Side-chain swaps in a nanobody against a Micromonosporaceae polyketide cyclase

Target sequence: MTTVDVTVLIDRPIEEVYGFVTDLRNEPKWWLGVSRAERLAGDGGVGTRYTLEAKLLGLSVPTDIEVTEADPPHRLTIVAGGKMPYVCRYAFQPGAKGTELSVTAEIESKFPWRYLGPVLTLVMRHHLRRLNRILAN

Starting nanobody sequence: QVQLVESGGGLVQAGGSLRLSCVVSGSVFSTYDMGWYRQAPGKQRELVAAITREGRTSYVDSVKGRFTISKDNAKKTVYLQMNSLKPEDTADYFCNLIYRRGRIRRVWGQGTQVTVSS

The predicted pose of the binder on its target:
């Protein structure tokens, strides 16, 4: 089990940040590796299901995702299955001039590598900073 | 491996109540996010209620205010209190981990049938 925990300040109101981040159809807009996102069922609450396609070394890797907790505008939890299952927990709080977004991910790795956690943390932080640039414009 | 045994189902009139129980084998029960699912004949199994390892609960809209999920870490048991039952709640009910955790694979139990007569 590899755990990633990153917090970033987003310079936008909490309802806007929550709405954008938790609608996973927006993931291609801010995740460089996500090429396609589709909502299969639901409206964003518990039981909502998505399929995301990510590119890994030129290969498309589909991932099915389900929302298992939703408390707008403060929390969302998603669970992904497949070959590398993970859970991702989003927490949103008002900050000094925007929204404090905390993302915690727990990732099952087939090959436990001592640098996997640090690498994934840097990847997550990079994309969360990109998210802030997108939303703050 | 995680084994799950559901119980507490039965026949009840609309407006009635039932309490389902799910005993979970496993030495690290307190670290699981757990859910109750249901499957009506000819339909896909759907999530009904979830409880995180920290104790936060979530419900699909169709059962909010009527169903309560809870757990007892000492007994390694997850509960579903179902009140104000409706005929559309008729289904087989199953508990499980919300997601695969570690090398623990997710295996469905036999479930427990709930039948709500009008």
């Amino acid at each position: 089990m590899t755990t990633v925990d990153v917090t970033v300040l987003i310079d936008r109101p909490i309802e806007e940040v929550y709405g954008f981040v938790t609608d996973l159809r927006n993931e291609p807009k801010w995740w460089l590796g996500v090429s396609r996102a589709e909502r299969l069922a639901g409206d964003g609450g518990v039981g909502t299901r998505y399929t995301l396609e990510a590119k890994l070394l030129g290969l498309s890797v589909p991932t099915d995702i389900e929302v298992t907790e939703a408390d707008p505008p403060h929390r969302l939890t998603i669970v992904a299955g497949g070959k590398m299952p993970y859970v991702c927990r989003y927490a949103f709080q008002p900050g000094a001039k925007g929204t404090e977004l905390s993302v915690t991910a727990e990732i099952e790795s087939k090959f436990p590598w001592r640098y996997l956690g640090p690498v994934l943390t840097l990847v997550m932080r990079h994309h969360l900073r990109r998210l802030n640039r997108i939303l703050a414009n | 491996q995680v084994q799950l045994v559901e119980s507490g189902g039965g026949l009840v009139q609309a407006g009635g109540s039932l309490r389902l129980s799910c005993v979970v084998s496993g030495s690290v029960f307190s670290t699981y996010d757990m859910g109750w699912y249901r499957q009506a004949p000819g339909k896909q199994r759907e999530l009904v209620a979830a409880i995180t390892r920290e104790g936060r609960t979530s419900y699909v809209d169709s059962v909010k205010g009527r169903f309560t999920i809870s757990k007892d870490n000492a007994k390694k048991t997850v509960y579903l209190q179902m009140n104000s039952l409706k005929p559309e709640d008729t289904a087989d009910y199953f508990c499980n981990l919300i997601y695969r955790r570690g090398r623990i694979r997710r295996v469905w139990g036999q479930g427990t049938q709930v039948t709500v007569s009008s």

Residues are numbered sequentially along each chain, not by an antibody scheme. All structures and binding outcomes were estimated by computation, and none was measured.

The site lay mainly on the cyclase's strands, where charged side chains sat beside small hydrophobic patches. Binder D33 formed a salt bridge with target R89, binder R56 with target E69, and binder R53 and R101 with target E106. Binder L47, S58 and V60 rested against target V46, while binder Y99 covered target V79 and V87. The starting nanobody served as the first best design so far.

Design 1. S58I replaced a CDR2 serine that lay against target V46. The swap was a large predicted loss for binding. No reliable pose emerged, possibly because the branched isoleucine needed more room than the site offered.

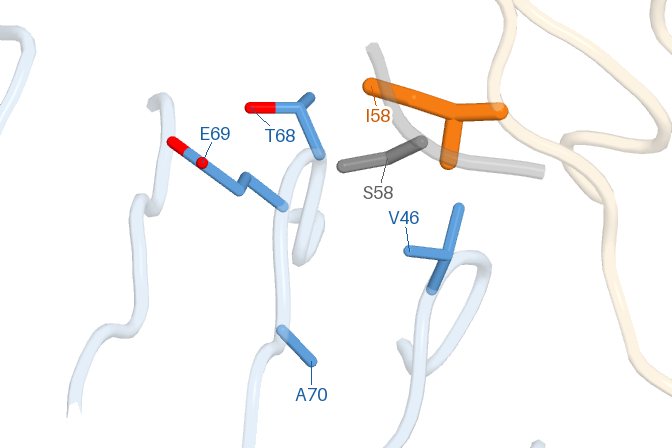
S58I near target V46, T68, E69 and A70, with the old side chain gray, the new one orange and target residues blue. In every panel, a dashed line is a polar contact in that particular model; the text follows the consensus of the predictions, so the two can differ.

Design 2. D33E lengthened the CDR1 acid paired with target R89, and R56K replaced the CDR2 arginine that bridged to target E69 and lay against target R75. This binder was predicted to bind far more weakly than the best design so far. It could not be placed with confidence. Both charges were conserved, so side-chain reach and shape probably mattered, although the swaps were not separated.

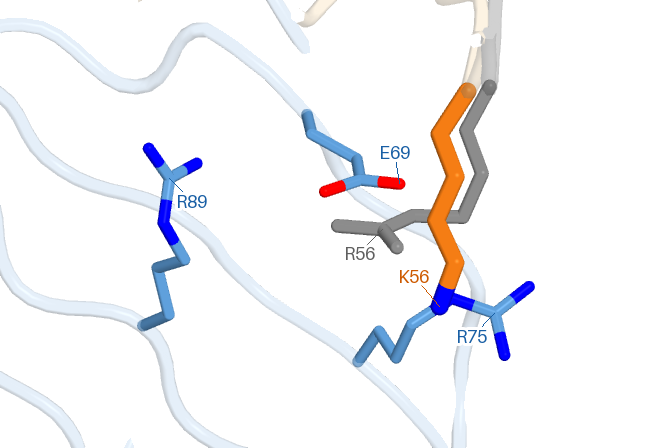
R56K laid onto the earlier pose, with target E69, R75 and R89.

Design 3. T52E changed a CDR2 threonine that only grazed target E69. The computed verdict on binding was strongly unfavorable. The model found no dependable pose, plausibly because the new carboxylate repelled that glutamate.

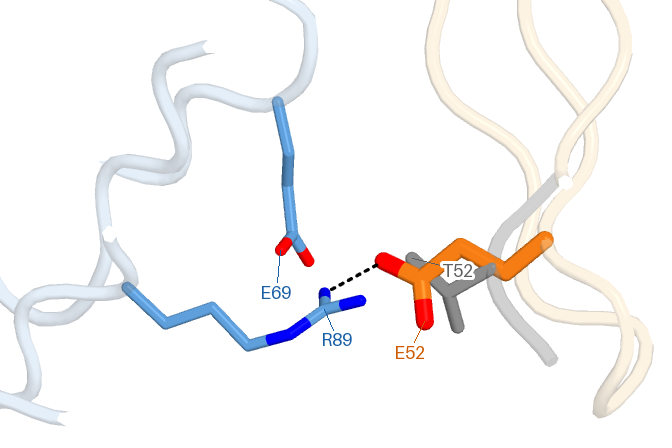
T52E with target E69 and R89.

Design 4. A50D replaced a CDR2 alanine in marginal contact with target T68. With this swap, predicted affinity fell sharply. The binding mode became uncertain, and a likely cause was a charge confined in a small space near target E69.

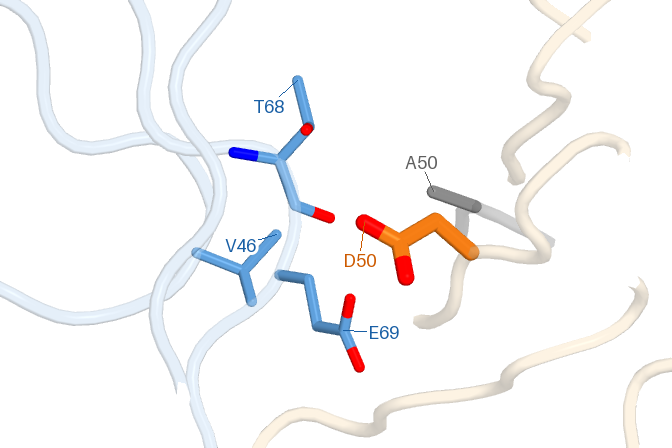
A50D with target V46, T68 and E69.

Design 5. R101S shortened a CDR3 arginine that touched target M1 and formed a salt bridge with target E106. The swap amounted to a predicted upgrade to binding and was carried forward. Binder S101 lay against target E108 and hydrogen-bonded to it. The smaller residue may have let the loop settle better, outweighing the lost bridge.

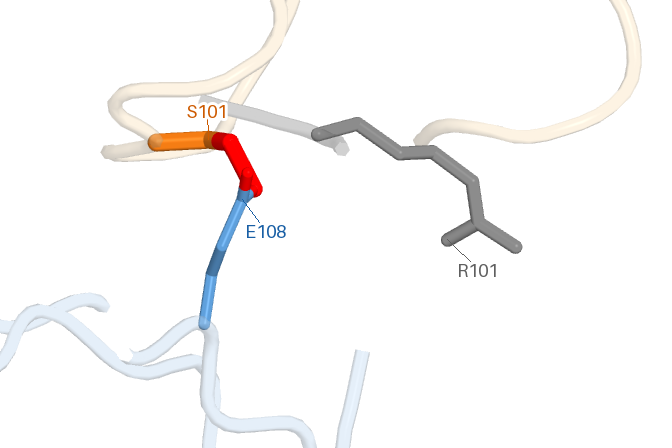
R101S with target E108, the old binder laid onto the new pose.

Design 6. R100I and S101D changed neighboring CDR3 residues that had touched target G81 and E108, respectively. The variant was predicted to be an improved binder and became the best design so far. Binder I100 packed against target E106, while binder D101 had no lasting contact. The pose shifted: binder Y37, T52 and I104 gained contacts with target E66, E69 and M1, respectively, and binder L47 and I98 left target T68. This reseating may explain the gain, which could not be assigned to either swap alone.

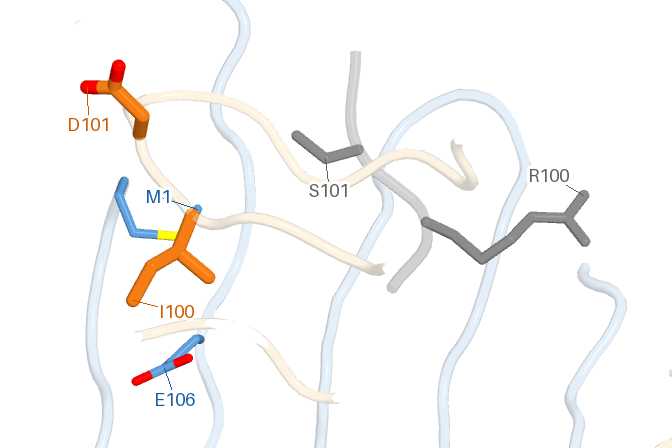
R100I and S101D with target M1 and E106, the old binder laid onto the new pose.

Design 7. I98L altered a CDR3 residue that now rested on target V79. The swap was a predicted loss for binding and was dropped. Leucine touched the same valine, so the contacts did not explain the decline.

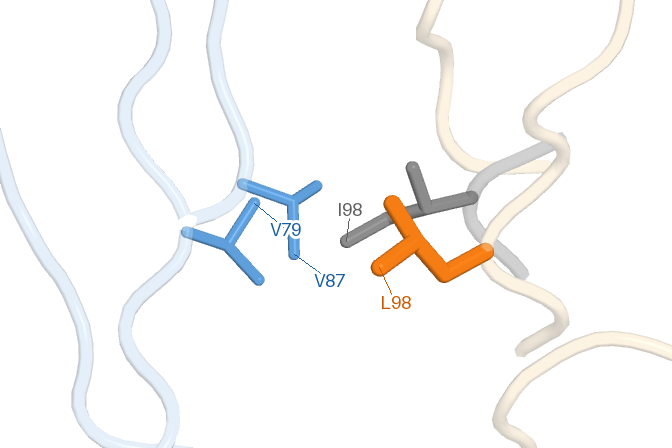
I98L with target V79 and V87.

Design 8. D101N and R105Q neutralized two CDR3 residues, neither in steady contact with the target. This binder was expected to bind much more weakly than the best design so far. Binder N101 reached target E108, but binder Y37 lost target E66, binder T52 lost target E69, and binder L47 and I98 returned to target T68. One or both charges may have supported the loop's arrangement indirectly.

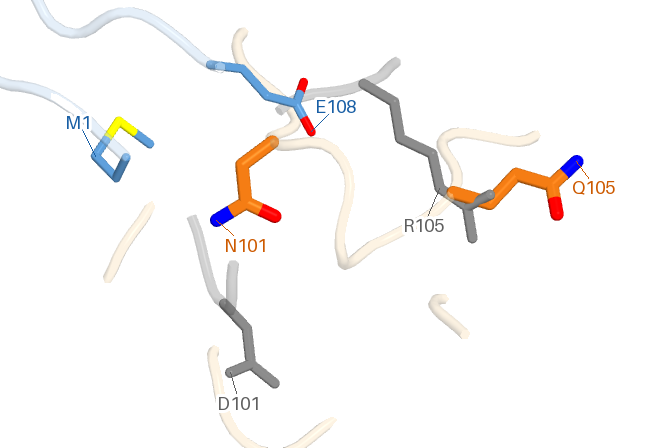
D101N and R105Q with target M1 and E108, the old binder laid onto the new pose.

Design 9. R106H replaced a CDR3 arginine that formed a salt bridge with target E66. The predicted verdict on binding was unfavorable. Histidine made no stable contact, probably because it is shorter and mostly uncharged at neutral pH.

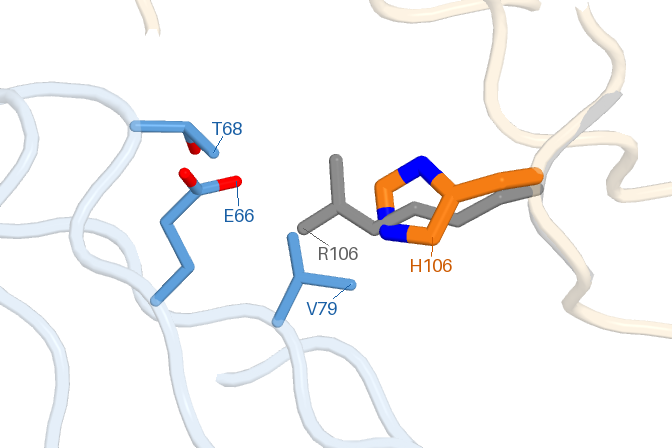
R106H with target E66, T68 and V79.

Design 10. R103K and I104Q were made together in CDR3. The arginine had touched target E108, while the isoleucine had packed against target M1, P85, Y86 and V87 and made a backbone hydrogen bond to target E108. With these swaps, modelled affinity dropped steeply. Binder K103 sat near the like-charged target K110, binder Q104 lost its hold on the target, and the pose moved. Both repulsion and lost hydrophobic packing could have contributed.

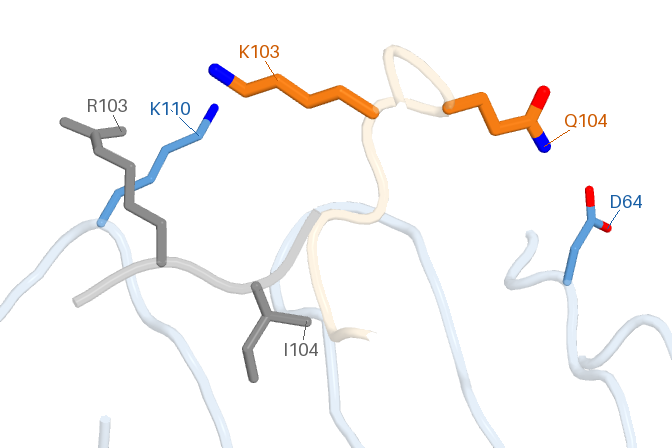
R103K and I104Q with target D64 and K110, the old binder laid onto the new pose.

Design 11. I100L and I104S replaced the CDR3 isoleucines lying against target E106 and the patch around target P85, respectively. The pair amounted to a major predicted downgrade to binding. Binder L100 only brushed target P85, binder S104 made no steady contact, and the pose shifted again. Together with design 10, this suggested a need for hydrophobic bulk at position 104, though neither design isolated it.

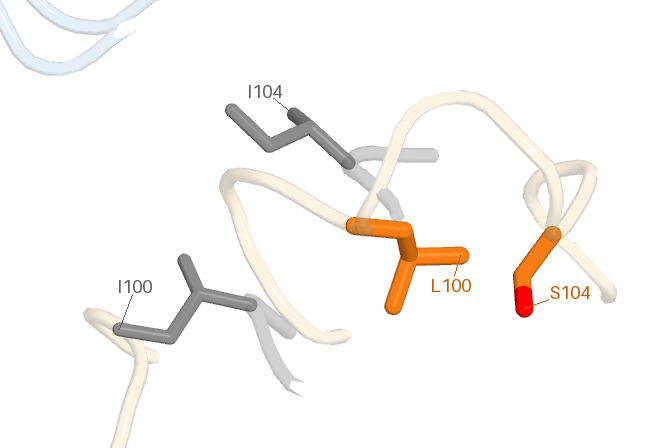
I100L and I104S, the old binder laid onto the new pose, with no target residue close enough to draw.

Design 12. R106T exchanged the arginine paired with target E66 for a small polar residue. The variant was predicted to be a severely impaired binder. The salt bridge vanished, and new packing between binder I104 and target E108 did not compensate. As with histidine, the site appeared to need a long, positive side chain.

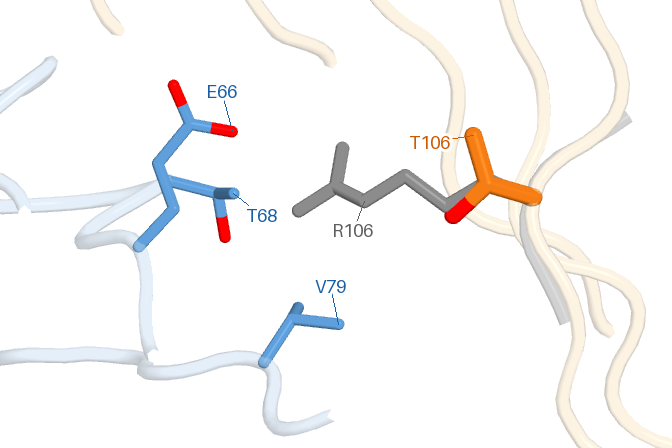
R106T with target E66, T68 and V79.

Design 13. S58K put a long, charged side chain in place of the CDR2 serine beside target V46. The swap was a heavy computed loss for binding. No credible pose remained. Lysine and isoleucine differ in chemistry but are both larger than serine, which pointed to limited space.

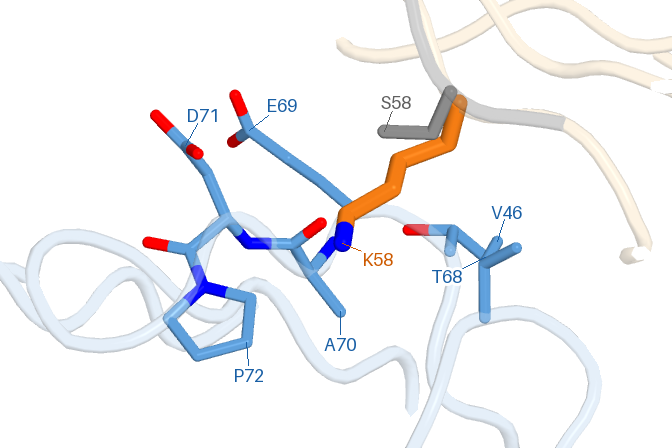
S58K laid onto the earlier pose, with target V46, T68, E69 and A70.

Design 14. D33Q neutralized the CDR1 partner of target R89, and I100Y enlarged the CDR3 residue against target E106. This binder was predicted to bind far more weakly than the best design so far. Binder Q33 hydrogen-bonded to target T68 instead, binder Y100 to the backbone of target M1, and binder I104 lost its backbone bond to target E108. The missing salt bridge, the bulky ring or both may have been responsible.

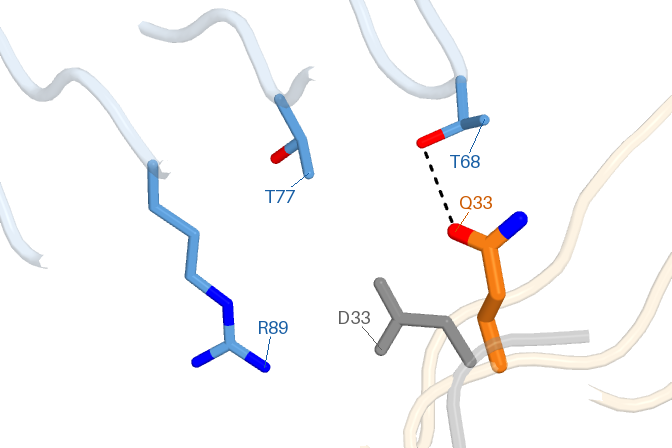
D33Q with target T68, T77 and R89.

Design 15. M34A trimmed a CDR1 methionine with no steady target contact. The computed verdict on binding was favorable, and this became the best design so far. Alanine made no such contact either, so the contacts offered no explanation. This position usually faces a nanobody's core, and the swap may have adjusted how CDR1 sat.

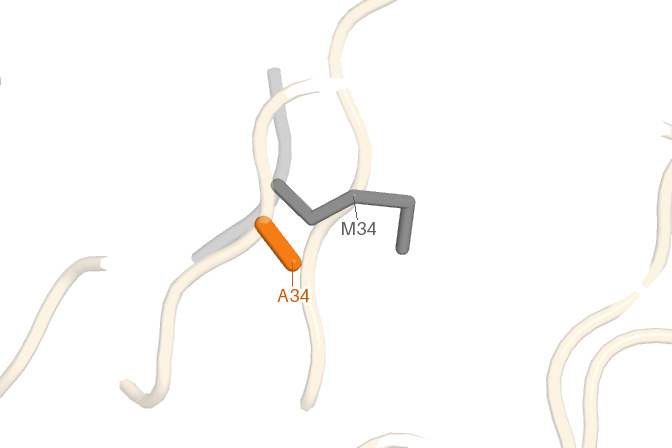
M34A, with no target residue close enough to draw.

Design 16. F29S changed a CDR1 residue without steady target contact, and I98L again changed the residue on target V79. Predicted affinity was essentially preserved, and the pair was not kept. Binder S29 stayed off the target and binder L98 still touched the valine. The bridge from binder R53 to target E106 disappeared at no evident net cost.

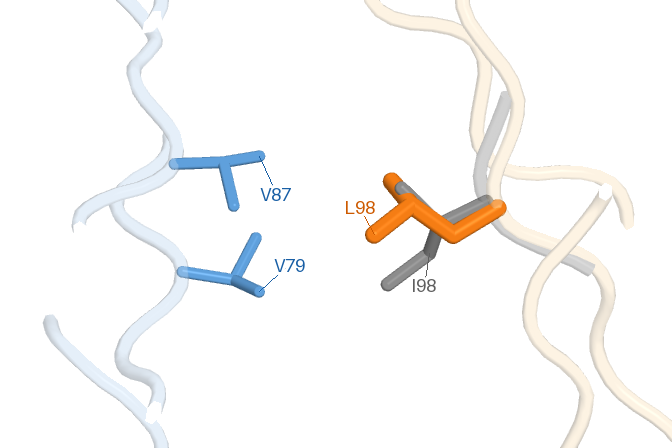
I98L with target V79 and V87.

Design 17. T31N replaced another CDR1 residue lacking a lasting target contact. The swap was neutral for predicted binding and was not retained. Asparagine also stayed clear of the target, which probably accounted for the tolerance.

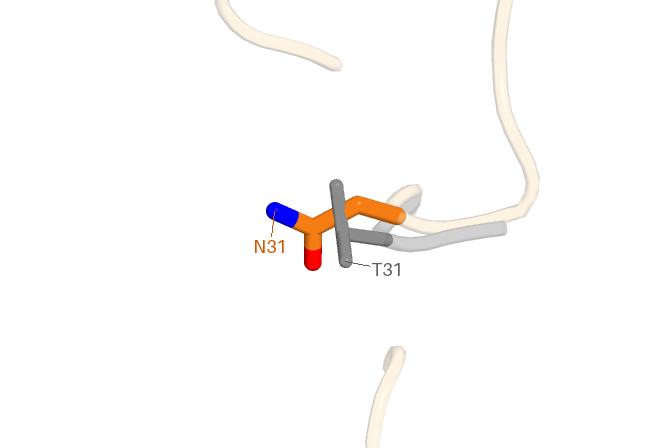
T31N, with no target residue close enough to draw.

Design 18. I98L was made alone in the M34A background, at the contact with target V79. The variant was predicted to be a roughly equivalent binder and was not adopted. Leucine kept that contact, and the bridge from binder R53 to target E106 was lost again. The penalty seen in design 7 may therefore have depended on the background.

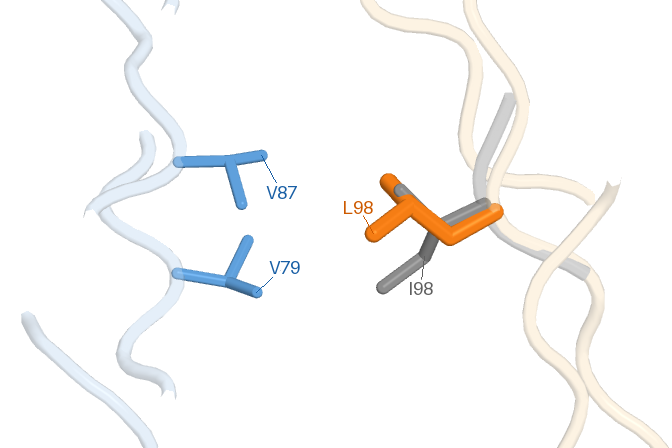
I98L with target V79 and V87.

The best design overall was design 15, carrying M34A, R100I and R101D relative to the start. It was predicted to bind far better than the starting nanobody, with a confidently modelled interface.

Final sequence: QVQLVESGGGLVQAGGSLRLSCVVSGSVFSTYDAGWYRQAPGKQRELVAAITREGRTSYVDSVKGRFTISKDNAKKTVYLQMNSLKPEDTADYFCNLIYIDGRIRRVWGQGTQVTVSS

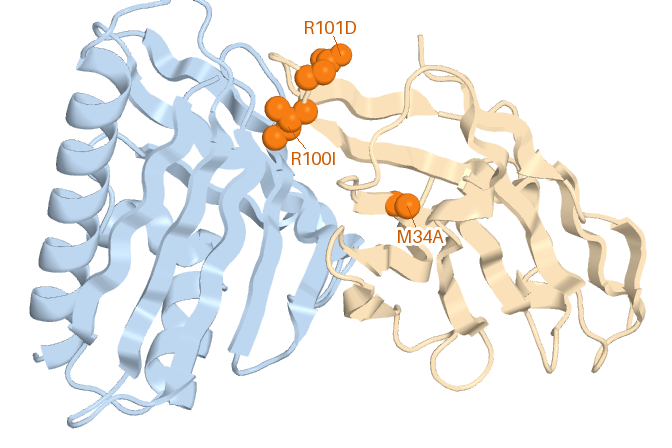
The final complex, with the target pale blue, the binder pale orange and the side chains that differ from the start as orange spheres.

For this target, the predictions favored well-placed charges around a hydrophobic CDR3 contact. The clearest requirement was arginine at binder position 106, paired with target E66. Binder D33 facing target R89, R56 facing target E69 and R103 facing target E108 also formed salt bridges, although they were changed only in paired swaps. The same caveat applied to binder I104 on target M1, P85, Y86 and V87, and to binder I100 on target M1 and E106. Leucine offered no gain over binder I98 on target V79.

Along CDR2, the predictions favored small, uncharged residues: binder A50, T52 and S58, the last hydrogen-bonding to the backbone of target A70. Outside the direct contacts, they favored alanine at binder position 34 and keeping D101 and R105 together. They argued against acids at binder positions 50 and 52, bulk at 58, shorter neutral residues at 106 and, less certainly, polar residues at 104.